Side-chain changes in a minibinder against a bacterial putative zinc ribbon domain-containing protein

Target, a bacterial putative zinc ribbon domain-containing protein (possibly one domain of it): MGKFDNFCQSCGMPMEKDPGNGGTNTDGSKSQKYCSYCYQEGTFKDSFTRPSEMVAFVKTKLKEMNYGPLKRWFYTSHISQLERWKK

Starting minibinder, 71 residues: GSDDDFDHDTPAAARAFLKAIVAELREERRPKNIRVSEAEIDRLFDRALAEYGADNLKEVIISVGVDIRNQ

Structure prediction before any mutation:
């Protein structure tokens, strides 16, 4: 079991904290990999193609929540290692 | 550097960086699932350093950060 498996494999939020209990696959079932904010009917809601775009997006949201730069780094540093962005 | 380029060029700097982040988190928040002493940070760091090597300090820091979040 990978240490990153408990995060949304797109945006890095903890899956256990997703109020939607996962995004939806094409068949309507719940995704175990992607959160409800990122993933619907088998597709990503965003058009990002690089992990740096997701990092910037998440950092913007954290800044709106008054998170400082150390916290913004801390909560986004793992994003480039997630399954959606792996190469 | 900037907010996005925090210094972690050496194992000592990377270790200090993680301790500084944890100290800031503890002062502003007291989440029940984050209970990390400096000794535990050192243990996690030493384990990650052995796993990833000193040439991969970014991966070491990320790995320890995730371990702290999963505590």
């Amino acid at each position: 079991m990978g240490k990153f498996d408990n995060f949304c494999q797109s945006c890095g939020m903890p899956m256990e904290k997703d109020p939607g209990n996962g995004g939806t696959n094409t068949d309507g079932s719940k995704s175990q990999k992607y959160c409800s904010y990122c993933y619907q009917e088998g597709t990503f809601k965003d058009s990002f193609t690089r992990p740096s775009e997701m990092v910037a997006f998440v950092k913007t949201k954290l800044k709106e929540m008054n998170y400082g730069p150390l916290k913004r780094w801390f909560y986004t540093s793992h994003i480039s290692q997630l399954e959606r962005w792996k190469k | 550097g900037s907010d996005d380029d925090f210094d972690h060029d050496t194992p000592a700097a990377a270790r200090a960086f993680l301790k500084a982040i944890v100290a800031e988190l503890r002062e502003e928040r007291r989440p029940k699932n984050i209970r990390v002493s400096e000794a535990e940070i050192d243990r996690l760091f030493d384990r990650a350093l052995a796993e990833y090597g000193a040439d991969n300090l970014k991966e070491v820091i990320i790995s320890v950060g995730v371990d702290i979040r999963n505590q």

The site centred on a target helix that displayed P69, L70, W73, F74 and Y75. Binder F6, in a loop, and F17, I21 and L25, in helix 1, covered this hydrophobic surface. Binder helix 3 also met it and reached across to target loop residues K3, F4, N6 and F7. Salt bridges joined binder D3, D4, E28 and D67 to target R72, K59, K71 and K3, respectively.

All structures and binding outcomes here came from computation, not measurement. Each mutant was compared with the parent sequence, meaning the best design up to that point.

1. The first mutant combined F6D and D67K. Binder F6 had rested against target P69, L70 and W73, while D67, in helix 3, had paired with target K3. The mutant ranked far lower, and the parent sequence was kept. It could not be placed reliably on the target. Putting a carboxylate on a hydrophobic patch and facing one lysine with another were both plausible causes, but their effects could not be separated.

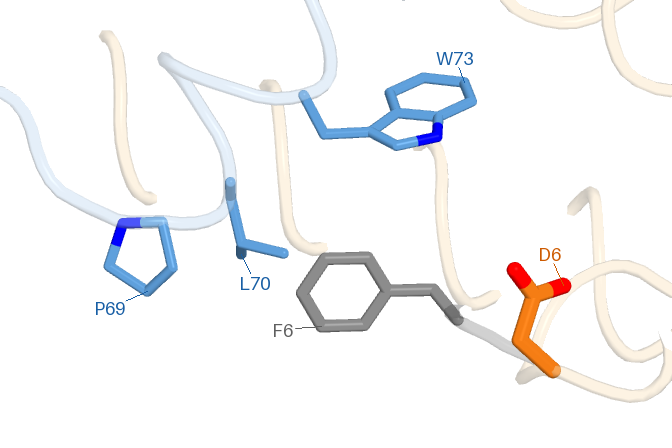
F6D beside target P69, L70 and W73, with the old side chain in gray, the new one in orange and target residues in blue. These views use one predicted model apiece and draw its polar contacts as dashes; only those that persist from model to model count as bonds in the text.

2. I62L changed a helix 3 residue that had touched target S77 and H78. The result was a poorer predicted binder and was set aside. Its position on the target was uncertain. Since leucine and isoleucine are equal in size, the branching of the side chain may have mattered here.

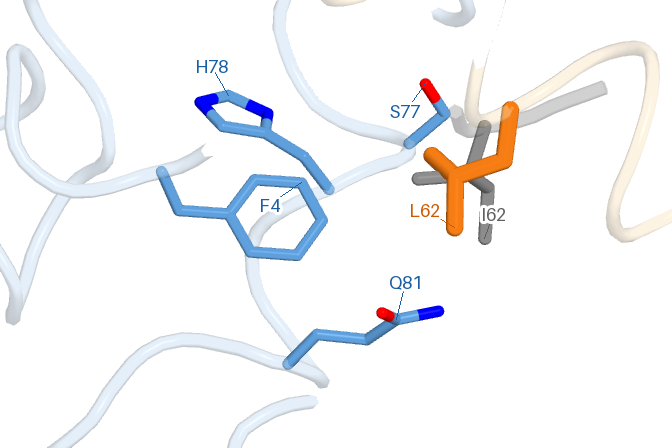
I62L with target F4, S77, H78 and Q81.

3. R29W replaced a helix 1 arginine that had only grazed target K71. The modelled interface improved, and this mutant became the parent sequence. The tryptophan itself held no consistent contact. Elsewhere, binder E28 gained a hydrogen bond to target Y75, and binder K58 settled against target W73 and S77, while binder E28, V66 and R69 lost their packing with target K71, H78 and F7, respectively. The benefit may have been indirect, through a shift in how the binder sat or the removal of a positive charge near target K71.

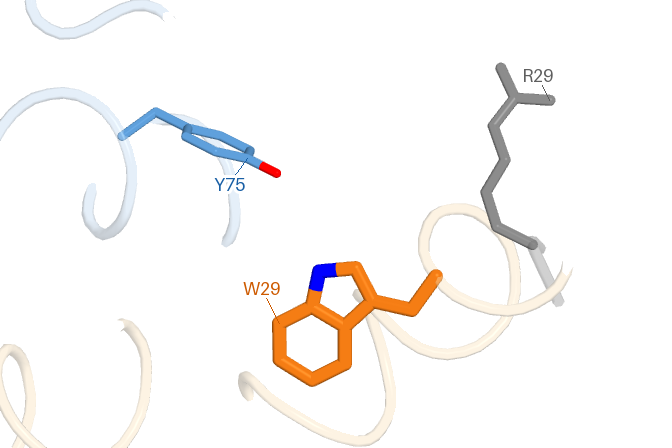
R29W near target Y75, with the old binder laid onto the new pose.

4. I21L and R69I were made together. In helix 1, I21 had contacted target L70, W73 and F74, and in helix 3, R69 had formed a salt bridge with target E16. The modelled interaction got much stronger, and both mutations were carried forward. Binder L21 touched target L70 and F74, binder I69 also met F74, and binder W29 now lay against target P14, E16 and K17. Contacts of binder L25 with target K71 and of binder I62 with target H78 disappeared. Better enclosure of target F74 and the seating of the tryptophan probably outweighed the lost salt bridge, though neither mutation could be credited alone.

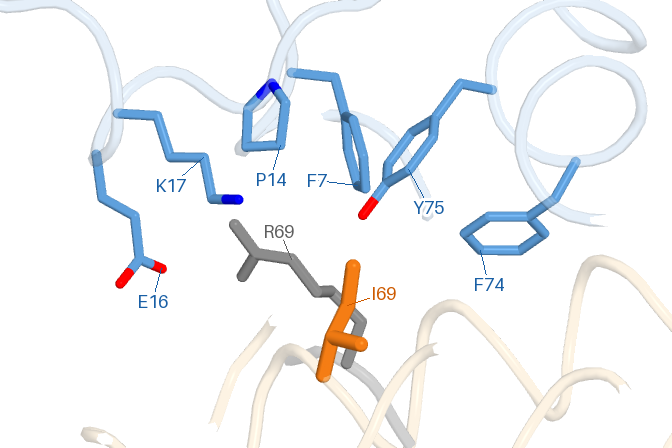
R69I among target F7, P14, E16, K17, F74 and Y75.

5. N33R altered a binder loop residue that had made no lasting contact with the target. It was predicted to be neutral and was not retained. The arginine found no stable partner either, which likely explained the result, although binder L21 picked up a contact with target K71.

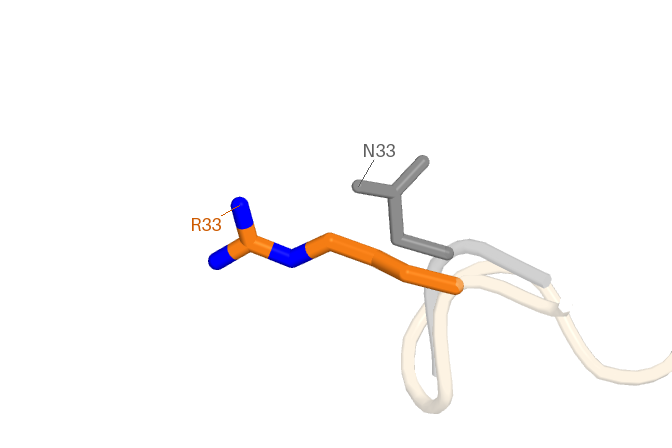
N33R, with no target residue close enough to be drawn.

6. W29N exchanged the helix 1 tryptophan, which had lain against target P14, E16 and K17 and hydrogen-bonded to Y75. This mutant was a much poorer predicted binder, so W29 stayed. Asparagine did not engage the target steadily. A new hydrogen bond from binder E24 to the backbone of target K71, and a contact from binder L25 to the same lysine, did not compensate. The broad indole ring apparently covered a surface that a small amide could not reach.

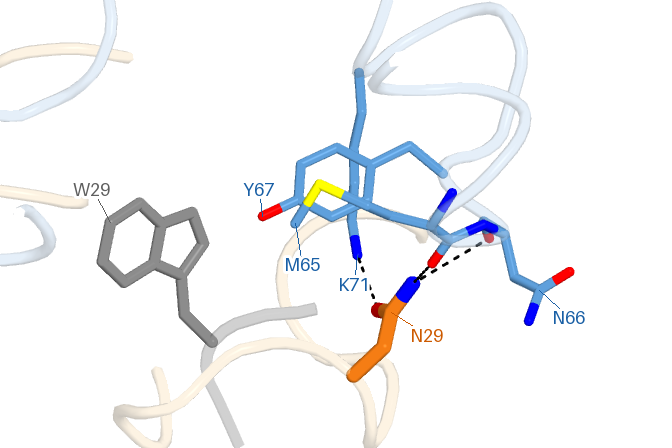
W29N with target M65, N66, Y67 and K71, the old binder superimposed on the new pose.

7. F17Y was paired with V66E. F17, in helix 1, had touched target L70 and W73, and V66, in helix 3, had sat among target K3, F4, F7 and F74. The pair was predicted to be strongly deleterious and was dropped. No dependable model of the complex emerged. Burying a charge among phenylalanines seemed the likelier problem, but the added tyrosine hydroxyl could also have contributed.

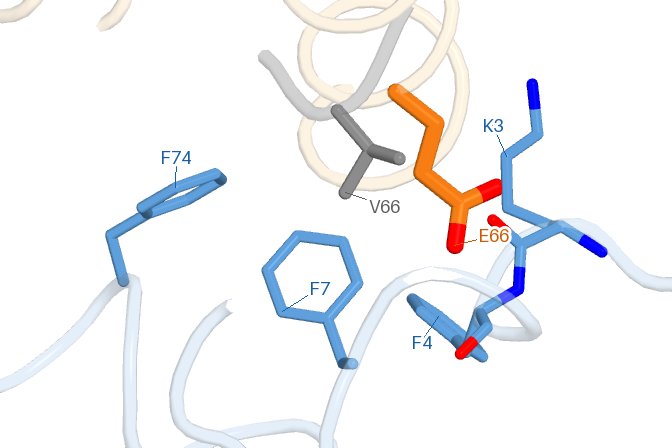
V66E with target K3, F4, F7 and F74, the mutant laid onto the earlier design's pose.

8. G65M added a side chain in helix 3, where glycine had just brushed target F74. The modelled interface deteriorated sharply, and glycine was kept. The methionine did contact target F74, and binder L21 and L25 reached target W73 and K71, respectively. However, binder E28 lost its packing against target Y75, and binder W29 came away from target P14 and E16. The extra bulk probably displaced more valuable interactions, a reminder that a new contact can carry a cost elsewhere.

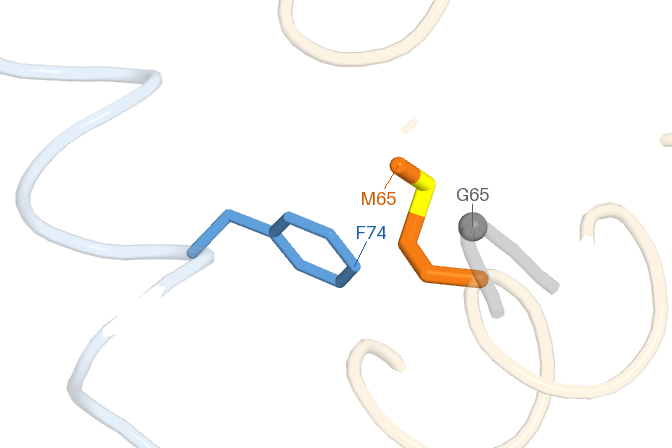
G65M next to target F74.

9. F17M replaced the helix 1 phenylalanine that had leaned on target L70 and W73. The mutant ranked higher and became the parent sequence. Methionine touched the same residues, so the contacts alone did not explain the gain. Its flexible, nonpolar chain may have fitted them more comfortably than a rigid ring.

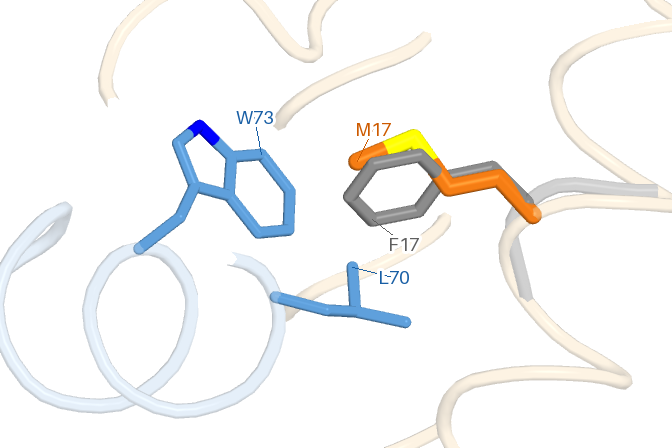
F17M against target L70 and W73.

10. N33R was tried again in the new parent sequence, where the loop asparagine still had no regular target partner. The ranking hardly moved, and N33 remained. This time the arginine formed a salt bridge with target E16, but binder K32 lost its own bridge to that glutamate. One ion pair seemed simply to have replaced another.

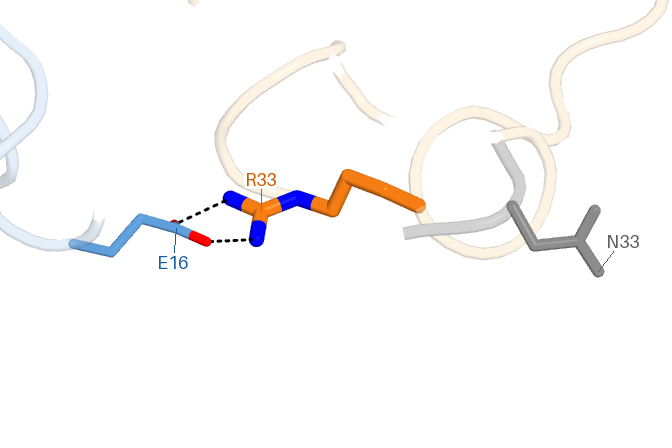
N33R and target E16.

11. K58I changed a helix 3 lysine that had lain along target W73 and S77. The modelled interaction got weaker, and the mutation was discarded. Isoleucine touched only W73. A long, flexible, positively charged side chain may have suited this position better than a short, branched hydrocarbon, perhaps because cations interact favorably with tryptophan rings.

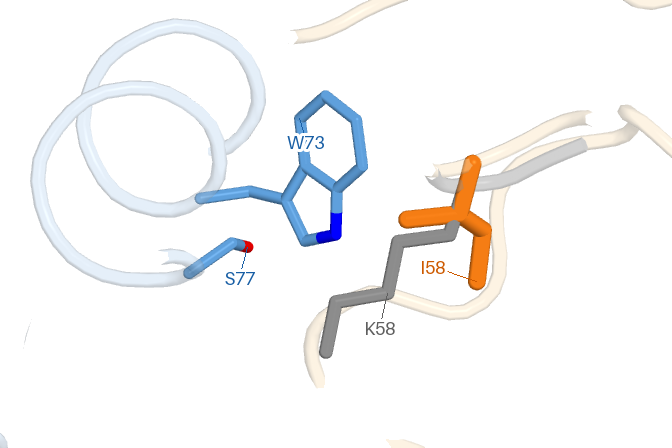
K58I beside target W73 and S77.

12. L21V and E28V were both in helix 1. L21 had contacted target L70 and F74. E28 had formed salt bridges with target K17 and K71 and hydrogen bonds with target Y67 and Y75. Together the mutations gave a far poorer predicted binder, and neither was kept. The mutant had no well-defined placement on the target. Valine could supply none of the glutamate's polar interactions and had less reach than leucine, so either change might have been responsible.

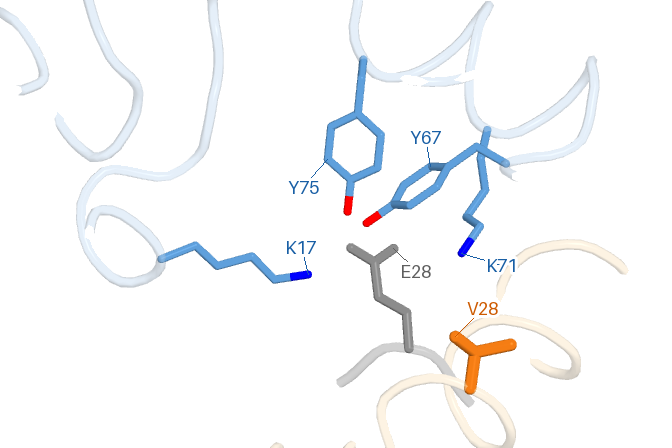
E28V with target K17, Y67, K71 and Y75, the mutant superimposed on the earlier design's pose.

13. K58R returned to the helix 3 lysine beside target W73 and S77. The modelled interaction was essentially unchanged, and the parent sequence stood. Like isoleucine, arginine touched W73 but not S77. This comparison suggested that charge or length mattered more than the serine contact.

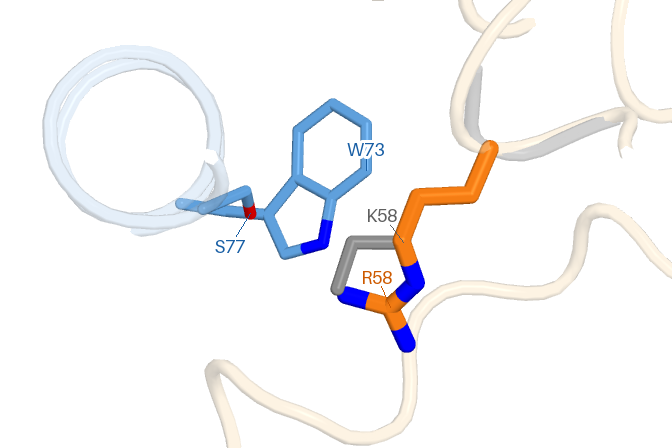
K58R near target W73 and S77.

14. F6I changed the binder loop residue that had covered target P69, L70 and W73. The mutant ranked about level with the parent sequence and was not adopted. Isoleucine kept P69 and W73 but lost L70. An aromatic ring thus appeared dispensable when another sizeable hydrophobic group took its place.

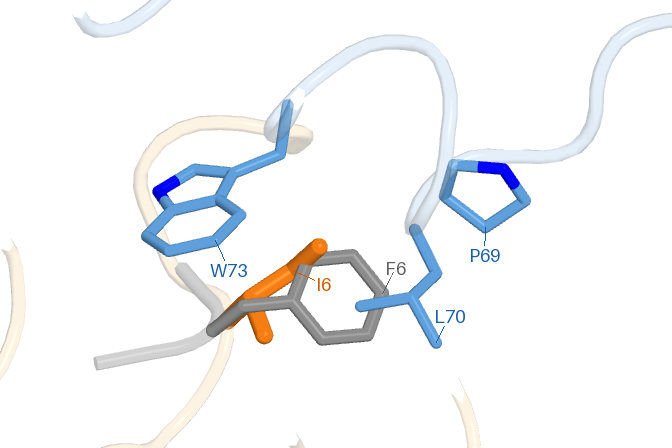
F6I with target P69, L70 and W73.

15. A20L enlarged a helix 1 residue that had made only marginal contact with target L70. The mutation was predicted to be neutral, and alanine stayed. Leucine also merely skimmed L70, so the added bulk presumably buried little more of the target.

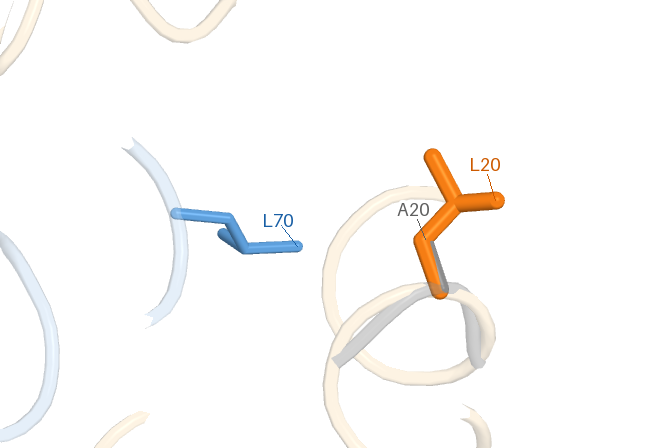
A20L near target L70.

16. L21Y was combined with E28D in helix 1. Binder L21 had sat against target L70 and F74, and binder E28 had linked target K17, Y67, K71 and Y75. This mutant ranked much lower and was not carried forward. Its binding arrangement was too uncertain for contacts to be assigned. Tyrosine may have been too large or polar, and aspartate, although still negative, may have been too short to reach the glutamate's partners. Neither was tested alone.

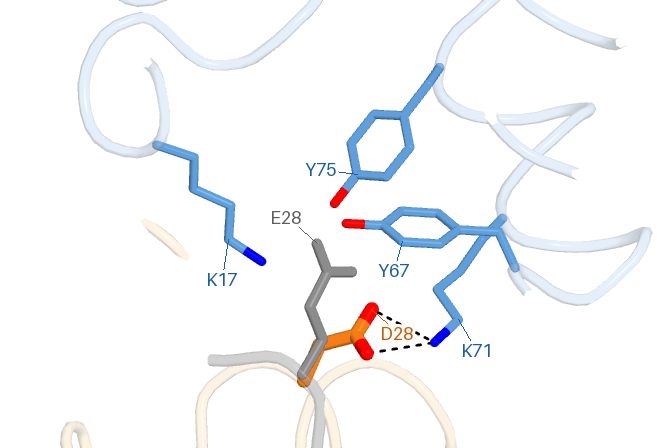
E28D among target K17, Y67, K71 and Y75.

17. I69S replaced the helix 3 isoleucine that had pressed against target F74. The modelled interface deteriorated greatly, and I69 was retained. Serine scarcely reached F74, and binder W29 lost its contacts with target P14, E16 and K17. Hydrophobic bulk at position 69 therefore seemed both to cover the target ring and to help seat the binder's tryptophan.

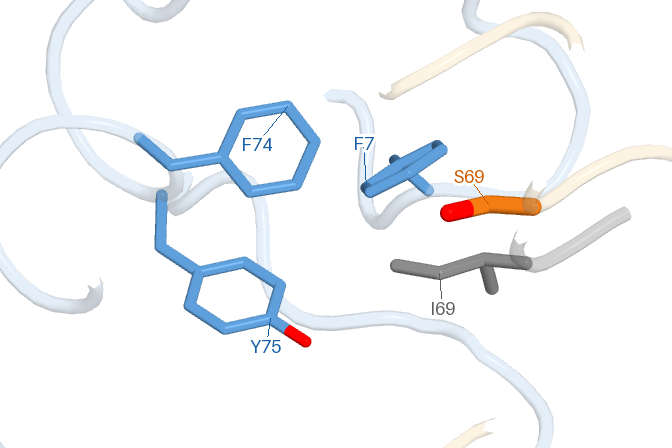
I69S with target F7, F74 and Y75.

The best design overall was mutant 9, which carried F17M, I21L, R29W and R69I. It ranked far higher than the starting design, and its interface was predicted with confidence.

Final sequence: GSDDDFDHDTPAAARAMLKALVAELREEWRPKNIRVSEAEIDRLFDRALAEYGADNLKEVIISVGVDIINQ

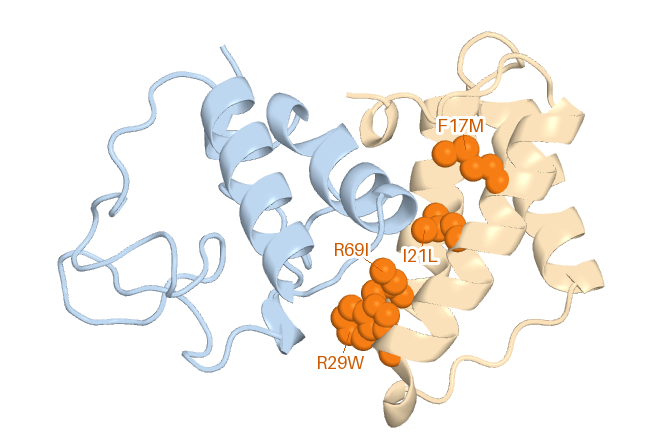
The whole final complex, with the target in pale blue, the binder in pale orange and the side chains that differ from the start as orange spheres.

The predictions favored a closely fitted hydrophobic face over target L70, W73, F74 and Y75. On the binder, this meant phenylalanine or isoleucine at position 6, methionine rather than phenylalanine at 17, and the aliphatic residues L21, L25, I61 and I69. Binder I62, preferred over leucine, and V66 extended the face to the target loop around F4. The clearest single-mutation evidence supported a large aromatic side chain at binder position 29, hydrophobic bulk at 69 and glycine rather than methionine at 65.

Around that core, the favored design placed E28 among target K17, Y67, K71 and Y75, and a long cationic side chain at position 58 beside target W73. Binder D3, D4, K32 and D67 met opposite charges on the target. Positions 21, 28, 66 and 67 were changed only in pairs, so the predictions argued more tentatively against resizing L21, shortening or neutralizing E28, charging V66 or reversing the charge of D67. Larger side chains at the peripheral binder positions 20 and 33 brought no predicted gain.